Q: What surface of the target does this antibody Fv cover?

A: It covers a patch of helices and loops on H/ACA ribonucleoprotein complex subunit 2, where acidic and basic side chains lie among a few hydrophobic ones. Every structure and binding change discussed here is a computer prediction, not a laboratory measurement.

Q: The target sequence is: MGKDKEEPTSVPQKLCPIAKPLADEKLKKKVLKLTKKAAKKKQVKRGVKEVVKALRKNTKGVCIIAGDISPIDVITPIPVMCEDRDVPYVYVNSKEELGAAGQTKRPTSCMLLLPKPLKGPSEEDAEYTEAYEDVFKKVKAVQYSG

The starting antibody is: VH: QVQLQESGPGLVKPSETLSLTCTVSGFTKGDASRHWVRQAPGKGLEWLGVIIYDGDTDYNTPFTSRLTISVDTSKNQFSLKLSSVTAADTAVYYCARKDGRGREHWGQGTLVTVSS VL: EIVLTQSPDFQSVTPKEKVTITCRASQSVFFWLHWYQQKPDQSPKLLIKHADESQSGIPSRFSGSGSGTDFTLTINSLEAEDAATYYCQQNYGSSRTFGQGTKLEIK

Backbone model:
């Protein structure tokens, strides 16, 4: 009996080197907002299996990775594949927040946010395009800022 | 420091298989992708394919039926085989390695001539 | 297949001048356009990633811009060591493709 439990989603110590770059609060807010828009438009791949499959097929996007995933081996392929495909990526600190932004009830280890639908004609959506380009540039700017 | 060196025959007869090896030396810990790129004399660059850290491959469309890229981790090497070559396959062949931080290292290139 | 067309094919330039090289894609590659430098008898070297991200160790005189189908590489104050062939490269599509190259020579 007590209030709703708020537990850390992972070990609260510093993340291993693979969890860099980590989005600060300002970037995280933008990233999660874009994730929600992308999910509503069905322009996402979610989870390690789907993201790996998409990257192998040379699907381009911006990749968002939860930094609190344990064991770390679950996520280690993603940065390498992103670098090979020149897909910008950034970590966010909570798999629960990432899952909620992606409109799923489950914690989510990673997301791939697509710039346009994989199928059919690309329809104009200036709001999504502007938000996507802003996040793309900001994620790219923090990548390797170490 | 990471260094890459291409090796193999400089002359290959038409219809035979072009075979090259890239030897990687220096600090090489961590996952990487391994690429082959070629450049015909006086022409531009052409990407051939990649083998990624788990052994999966992705080949440029014109080469899917003729190209094989493989890795020998015990020798820190990766290889290119291009079957059924013609004079159009004469080029300088480069190997390249891209690490998990996006750093690229290229070999110096080796000329392979396809001639009778 | 996504075709990249560079302009010009060749340019003879004076040191200290500003040089502009363009790359046009046959369809949108969004930001997945990269620039490489290849000096004579050397392997290619990545200069700019994602249209405008200069790589570590690249002189600040190199800059890139553009998105979608139209891209530009700029050298703001050309130095003699910049004599090379420059390639744009896209990897948005199913295969990686290069532009035909732009050769810069020093007058």
């Amino acid at each position: 009996m007590g209030k709703d439990k708020e537990e850390p989603t992972s070990v609260p110590q510093k993340l291993c080197p693979i969890a860099k770059p980590l989005a600060d609060e300002k970037l995280k807010k933008k990233v999660l907002k874009l994730t929600k828009k992308a999910a509503k438009k069905k322009q996402v791949k979610r989870g390690v299996k789907e993201v790996v499959k998409a990257l192998r097929k040379n699907t381009k996007g911006v990749c968002i990775i939860a930094g609190d995933i344990s064991p770390i081996d679950v996520i280690t392929p993603i940065p390498v594949m992103c670098e090979d495909r020149d897909v910008p990526y950034v970590y966010v600190n909570s798999k629960e927040e990432l899952g909620a932004a992606g409109q799923t009830k489950r914690p989510t280890s990673c997301m791939l946010l697509l710039p346009k639908p994989l199928k059919g004609p690309s329809e104009e959506d200036a709001e999504y395009t502007e938000a996507y380009e802003d996040v793309f540039k900001k994620v790219k700017a923090v990548q390797y800022s170490g | 420091q990471v260094q890459l060196q291409e090796s193999g025959p400089g002359l290959v007869k038409p219809s035979e298989t072009l075979s090259l090896t890239c030897t990687v030396s220096g600090f090489t810990k961590g996952d990487a992708s391994r690429h082959w790129v070629r450049q015909a004399p006086g022409k531009g660059l052409e990407w051939l394919g990649v083998i990624i850290y788990d052994g999966d491959t992705d080949y440029n469309t014109p080469f899917t039926s003729r190209l094989t890229i493989s890795v020998d981790t015990s020798k820190n090497q990766f290889s290119l085989k291009l079957s059924s070559v013609t004079a159009a396959d004469t080029a300088v062949y480069y190997c390249a390695r891209k690490d998990g931080r996006g750093r690229e290292h290229w070999g110096q290139g080796t000329l392979v001539t396809v001639s009778s | 297949e996504i075709v990249l067309t560079q302009s010009p094919d060749f340019q003879s330039v004076t040191p200290k001048e500003k040089v502009t090289i363009t790359c046009r894609a046959s369809q949108s590659v969004f930001f997945w356009l990269h620039w490489y430098q290849q000096k004579p008898d050397q392997s290619p070297k990545l200069l700019i990633k994602h249209a405008d991200e200069s790589q570590s160790g690249i002189p600040s005189r190199f800059s890139g811009s553009g998105s979608g189908t139209d891209f530009t590489l700029t050298i703001n104050s050309l130095e003699a060591e910049d004599a090379a062939t420059y390639y744009c490269q896209q990897n948005y599509g199913s295969s990686r493709t290069f532009g035909q190259g732009t050769k810069l020579e020093i007058k």

How are the residues identified?

A: Numbering is sequential along each chain. Antibody residues are marked heavy-chain or light-chain, and all others are the target's. Each mutant is made from and compared with the current lead, initially the starting antibody.

Q: Is predicted binding stronger or weaker with heavy-chain Asp58→Gly?

A: Neither; it is about equal. The aspartate forms a salt bridge with target Arg85, while glycine makes no lasting contact, so that bridge seems dispensable.

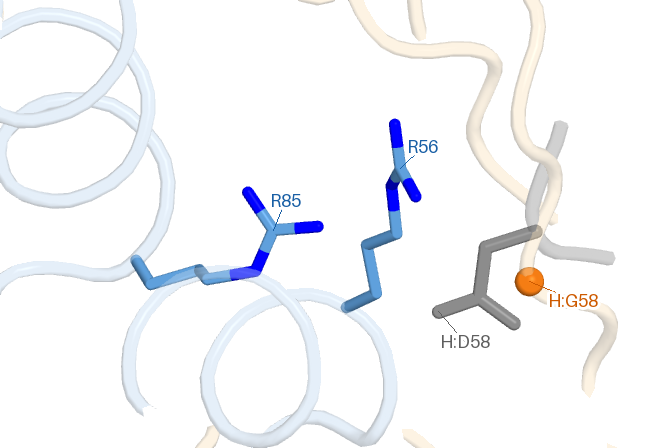
Heavy-chain Asp58→Gly near target Arg56 and Arg85, with the old side chain gray, the new one orange and target residues blue. Here and below, any dashes link polar atoms that lie close in one sampled model; the text follows the consensus of the predictions, so the two can differ.

Q: Is light-chain Tyr92→Arg expected to increase affinity?

A: No, a decrease is expected. Both side chains rest against target Lys60, and arginine adds a backbone hydrogen bond to Asn58. Placing a positive charge beside the lysine may outweigh that gain.

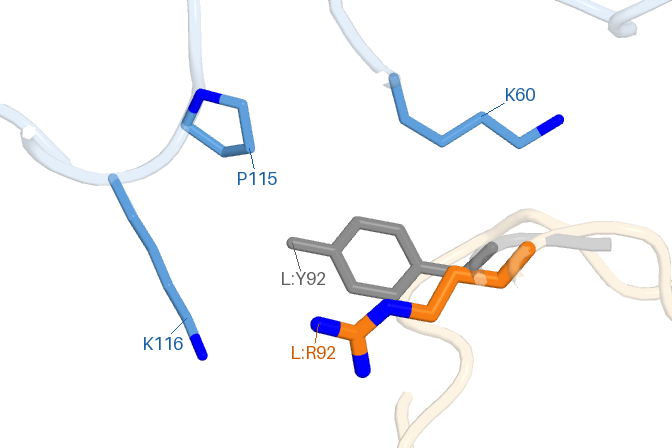
Light-chain Tyr92→Arg near target Lys60, Pro115 and Lys116.

Q: Does heavy-chain Asp58→Leu enhance modelled binding?

A: No, it is essentially unaltered. This CDR-H2 position trades its salt bridge with target Arg85 for contact with Asn58, again suggesting that its charge is optional.

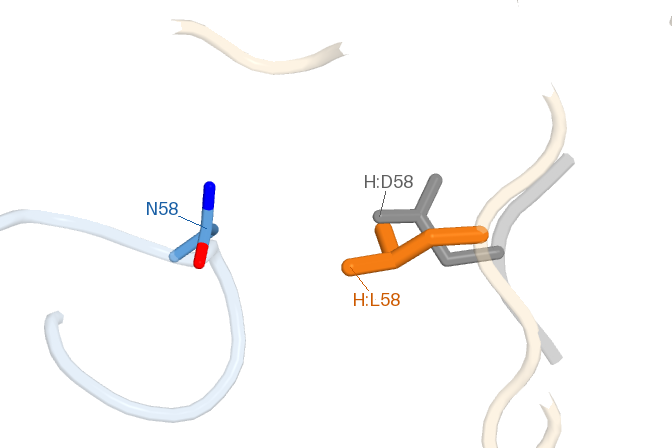
Heavy-chain Asp58→Leu near target Asn58, with the old binder laid onto the new pose.

Q: True or false: light-chain Asn91→Ser is predicted to cost some binding.

A: True, predicted binding drops. Serine keeps this CDR-L3 position's hydrogen bonds to target Lys60 and Asp86, but the backbone bond to Asn58 disappears. Heavy-chain His35 and Lys98 also lose contacts with Asp84, so asparagine may help seat both chains.

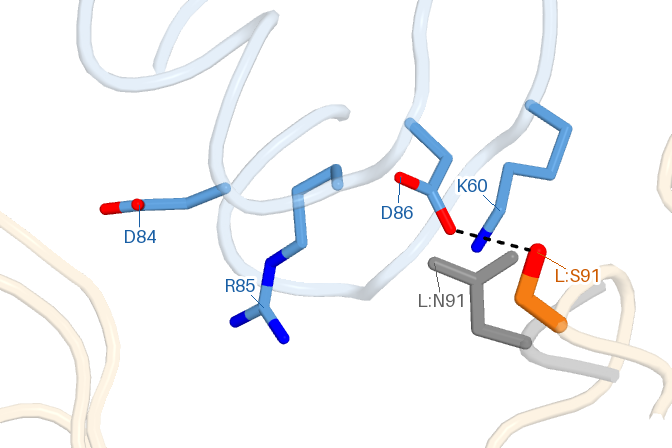
Light-chain Asn91→Ser near target Lys60, Asp84, Arg85 and Asp86.

Q: And light-chain Asn91→Tyr: stronger or weaker?

A: Far weaker, by prediction. No reliable bound arrangement emerges, so the new contacts are unknown. The ring may be too bulky for the space asparagine fills between target Lys60 and Asp86.

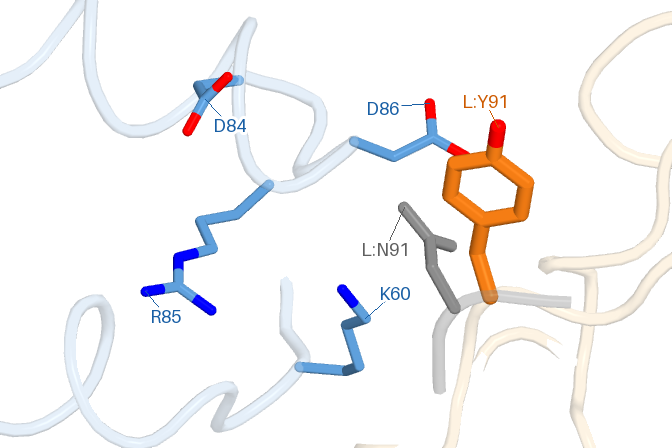
Light-chain Asn91→Tyr near target Lys60, Asp84, Arg85 and Asp86.

Q: Should heavy-chain Tyr53→Asn raise affinity?

A: No real change is expected. Tyrosine lies against target Pro77 and Val80, whereas asparagine finds no steady partner. Heavy-chain Ile52 gains contact with Asp84, which may compensate.

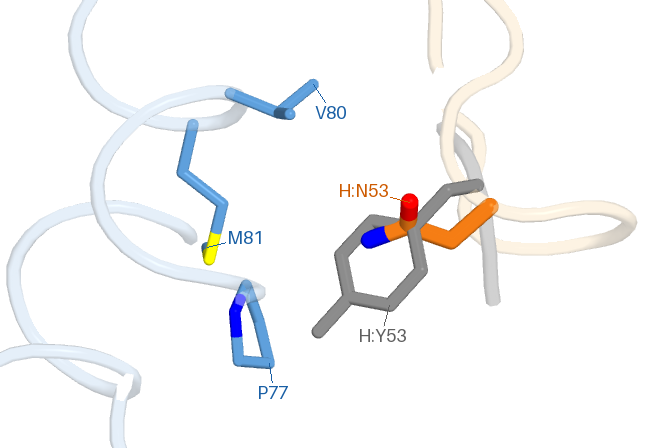
Heavy-chain Tyr53→Asn near target Pro77, Val80 and Met81.

Q: Does heavy-chain Lys98→Arg, in CDR-H3, improve binding?

A: No, computed binding stays about level. Arginine preserves the salt bridge to target Asp86 and the hydrogen bond to the Glu83 backbone, adding one to the Asp84 backbone. Either positive side chain appears to suit this acidic stretch.

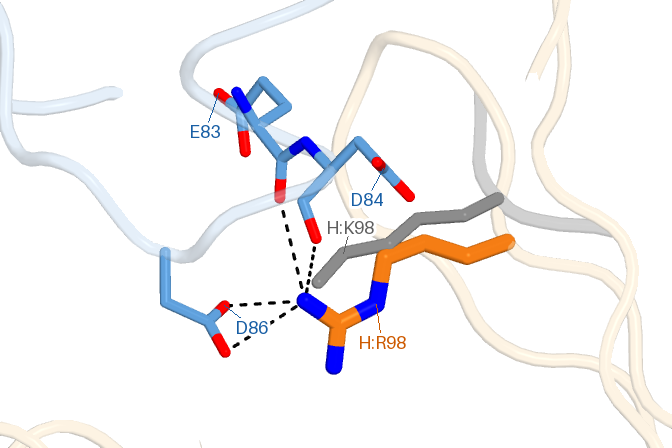
Heavy-chain Lys98→Arg near target Glu83, Asp84 and Asp86.

Q: True or false: light-chain Phe31→Leu would weaken binding.

A: False; it gains predicted binding and becomes the current lead. Leucine touches the same target residues as phenylalanine: Glu133, Phe136 and Lys137. Meanwhile, light-chain Ser67 gains a hydrogen bond to Glu133, and heavy-chain Ile52 reaches Arg85. The smaller side chain may let CDR-L1 settle better against the target helix.

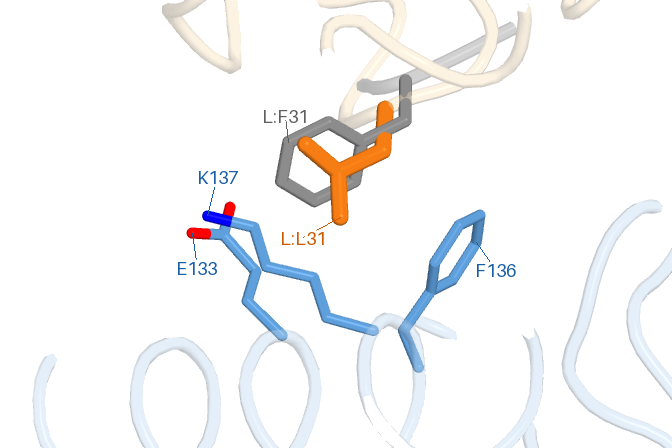
Light-chain Phe31→Leu near target Glu133, Phe136 and Lys137.

Q: Which word fits binding after light-chain His34→Leu: stronger or weaker?

A: Neither; the prediction is about equal, so the swap is not kept. In the current lead, histidine only grazes target Asp86, and leucine makes no persistent contact. There is probably little to lose.

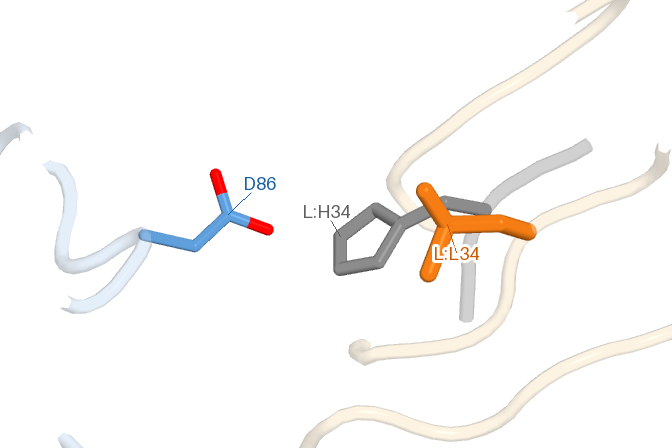
Light-chain His34→Leu near target Asp86.

Q: Is higher affinity expected from light-chain Ser54→Tyr?

A: No, it is expected to stay much the same. Neither residue engages the target steadily from this CDR-L2 position. A new salt bridge between light-chain Lys49 and target Asp86 brings no evident benefit.

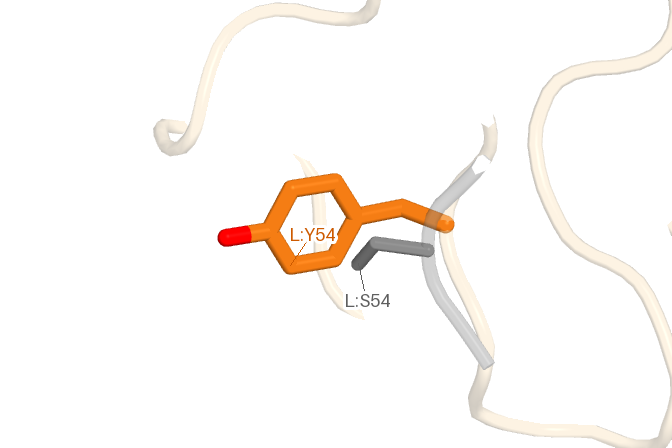
Light-chain Ser54→Tyr, with no target residue close enough to draw.

Q: Does light-chain Phe30→Met enhance binding?

A: No, it reduces modelled binding. Phenylalanine lies against target Pro115 and Lys116; methionine keeps Pro115 but exchanges Lys116 for Tyr132. A flat, rigid ring may cover this loop better than a flexible side chain.

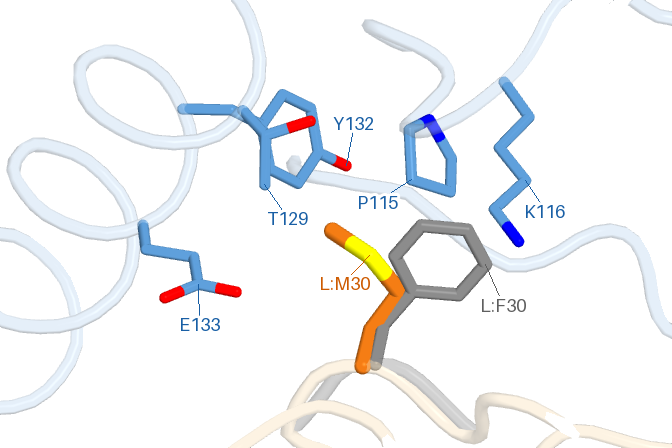
Light-chain Phe30→Met near target Pro115, Lys116 and Tyr132.

Q: True or false: light-chain Tyr92→Ser would sacrifice some binding.

A: False; predicted binding is retained, and the current lead stays. Tyrosine now contacts target Lys60 and Pro115, while serine merely brushes Asn58. Since the ring seems expendable, arginine's penalty here more likely comes from its charge.

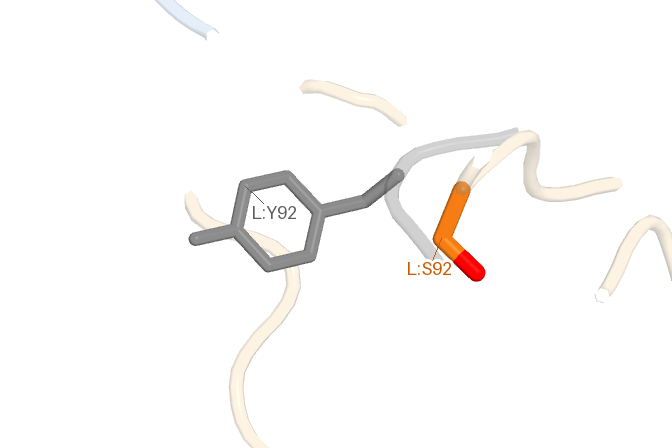
Light-chain Tyr92→Ser, with the old binder laid onto the new pose and no target residue close enough to draw.

Q: Stronger or weaker with light-chain His50→Val?

A: Predicted binding is far weaker. Valine still touches target Asp86, Phe136 and Lys140, but its side chain cannot replace histidine's hydrogen bond to the Asp86 backbone. Light-chain Leu31 and Asp52 also lose hold of target Lys137. That hydrogen bond plausibly positions CDR-L2 and its neighbours.

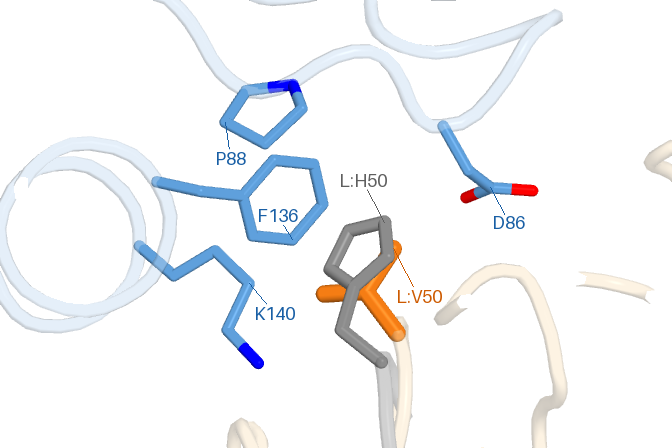
Light-chain His50→Val near target Asp86, Pro88, Phe136 and Lys140.

Q: Is heavy-chain Ile52→Leu expected to increase affinity?

A: Yes, an increase is expected, and this mutant becomes the current lead. Both isomers sit against target Asp84 and Arg85, but moving the branch point may let CDR-H2 fit more closely. Heavy-chain Tyr53 gains a backbone hydrogen bond to Asp84, heavy-chain Asp54 pairs with Arg85, and light-chain Lys49 pairs with Asp86, although light-chain Asp52 loses its bridge to Lys140.

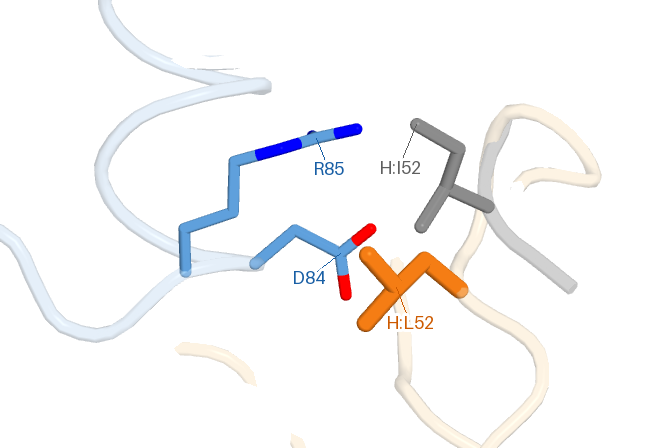
Heavy-chain Ile52→Leu near target Asp84 and Arg85.

Q: Does heavy-chain Leu52→Tyr enhance binding?

A: Yes, it enhances computed binding and takes over as the current lead. Tyrosine keeps leucine's contacts with target Asp84 and Arg85 and adds a hydrogen bond to Asn58. A ring with a polar tip probably suits this polar surface because it can both pack and bond.

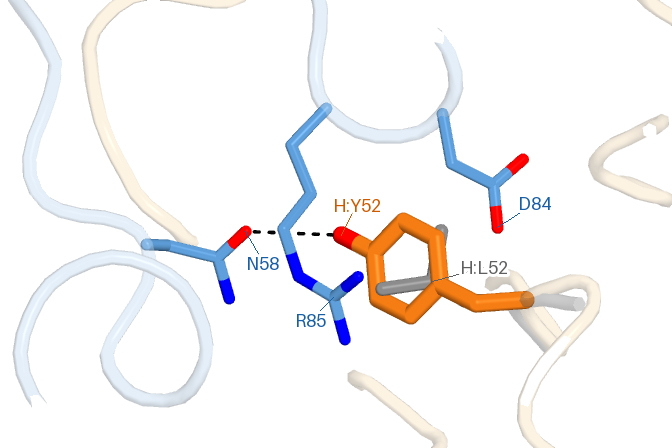
Heavy-chain Leu52→Tyr near target Asn58, Asp84 and Arg85.

Q: True or false: heavy-chain Tyr52→Glu would cost binding.

A: True, and the predicted loss is large. Glutamate forms a salt bridge with target Arg85, but gives up the Asn58 hydrogen bond and puts negative charge beside Asp84. Heavy-chain Asp54 also loses its own bridge to Arg85. Repulsion and the lost bonds probably outweigh the new pairing.

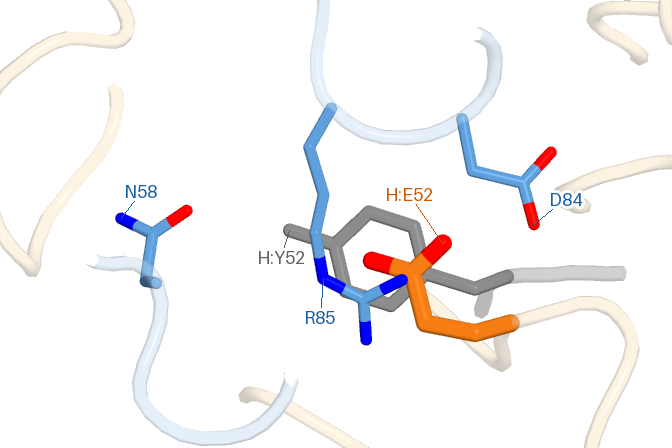
Heavy-chain Tyr52→Glu near target Asn58, Asp84 and Arg85.

Q: Is binding stronger or weaker with light-chain Ser94→Gly?

A: Neither; it is predicted to be about equal, and the swap is not kept. Serine only skims target Lys57 and Asn58, and glycine has no stable contact, so this side chain seems to contribute little.

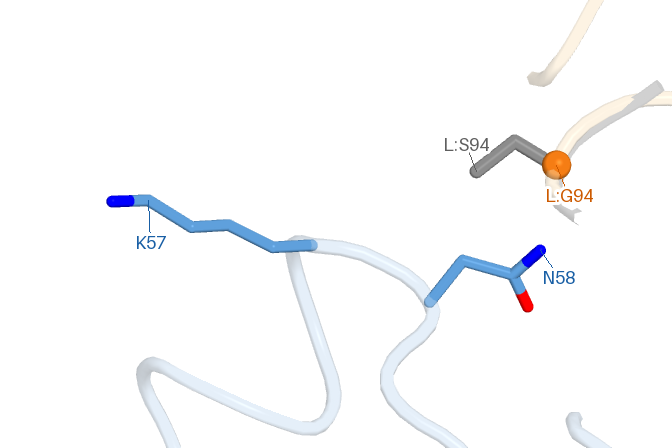
Light-chain Ser94→Gly near target Lys57 and Asn58.

Q: Which design ranks highest overall?

A: The one carrying light-chain Phe31→Leu + heavy-chain Ile52→Tyr. Its predicted binding is far better than the starting antibody's, and its interface is modelled with confidence.

Its sequence is: VH: QVQLQESGPGLVKPSETLSLTCTVSGFTKGDASRHWVRQAPGKGLEWLGVIYYDGDTDYNTPFTSRLTISVDTSKNQFSLKLSSVTAADTAVYYCARKDGRGREHWGQGTLVTVSS VL: EIVLTQSPDFQSVTPKEKVTITCRASQSVFLWLHWYQQKPDQSPKLLIKHADESQSGIPSRFSGSGSGTDFTLTINSLEAEDAATYYCQQNYGSSRTFGQGTKLEIK

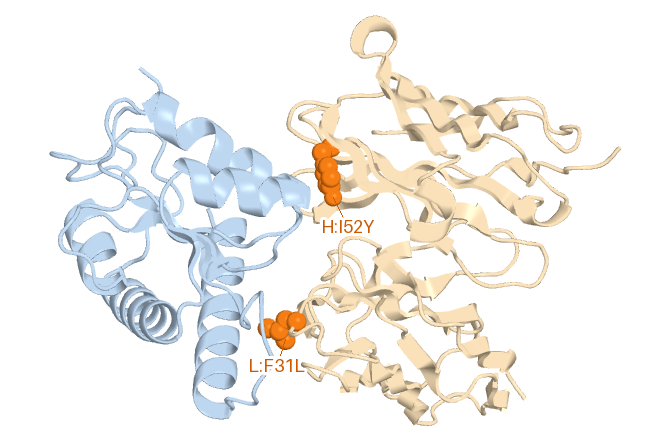
The whole final complex, with the target pale blue, the binder pale orange and side chains that differ from the start as orange spheres.

Q: What does this target want from a binder?

A: The predictions favor hydrogen bonding around target Asp86, flanked by well-fitted packing. Light-chain His50 and Asn91 supply polar contacts that the replacements tried fail to match. Light-chain Trp32 also contacts Asp86, though no swap tests it.

For packing, they favor leucine over phenylalanine at light-chain 31, against the target helix bearing Phe136, and phenylalanine over methionine at light-chain 30, against Pro115 and Lys116. At heavy-chain 52 they favor an uncharged side chain covering target Asp84 and Arg85, with tyrosine best among those tried, probably because it also reaches Asn58.

They argue against glutamate at heavy-chain 52 and arginine at light-chain 92, each near a like charge on the target, as well as valine at light-chain 50 and serine or tyrosine at light-chain 91. Heavy-chain 53, 58 and 98 and light-chain 34, 54 and 94 accept the swaps tried with little predicted change.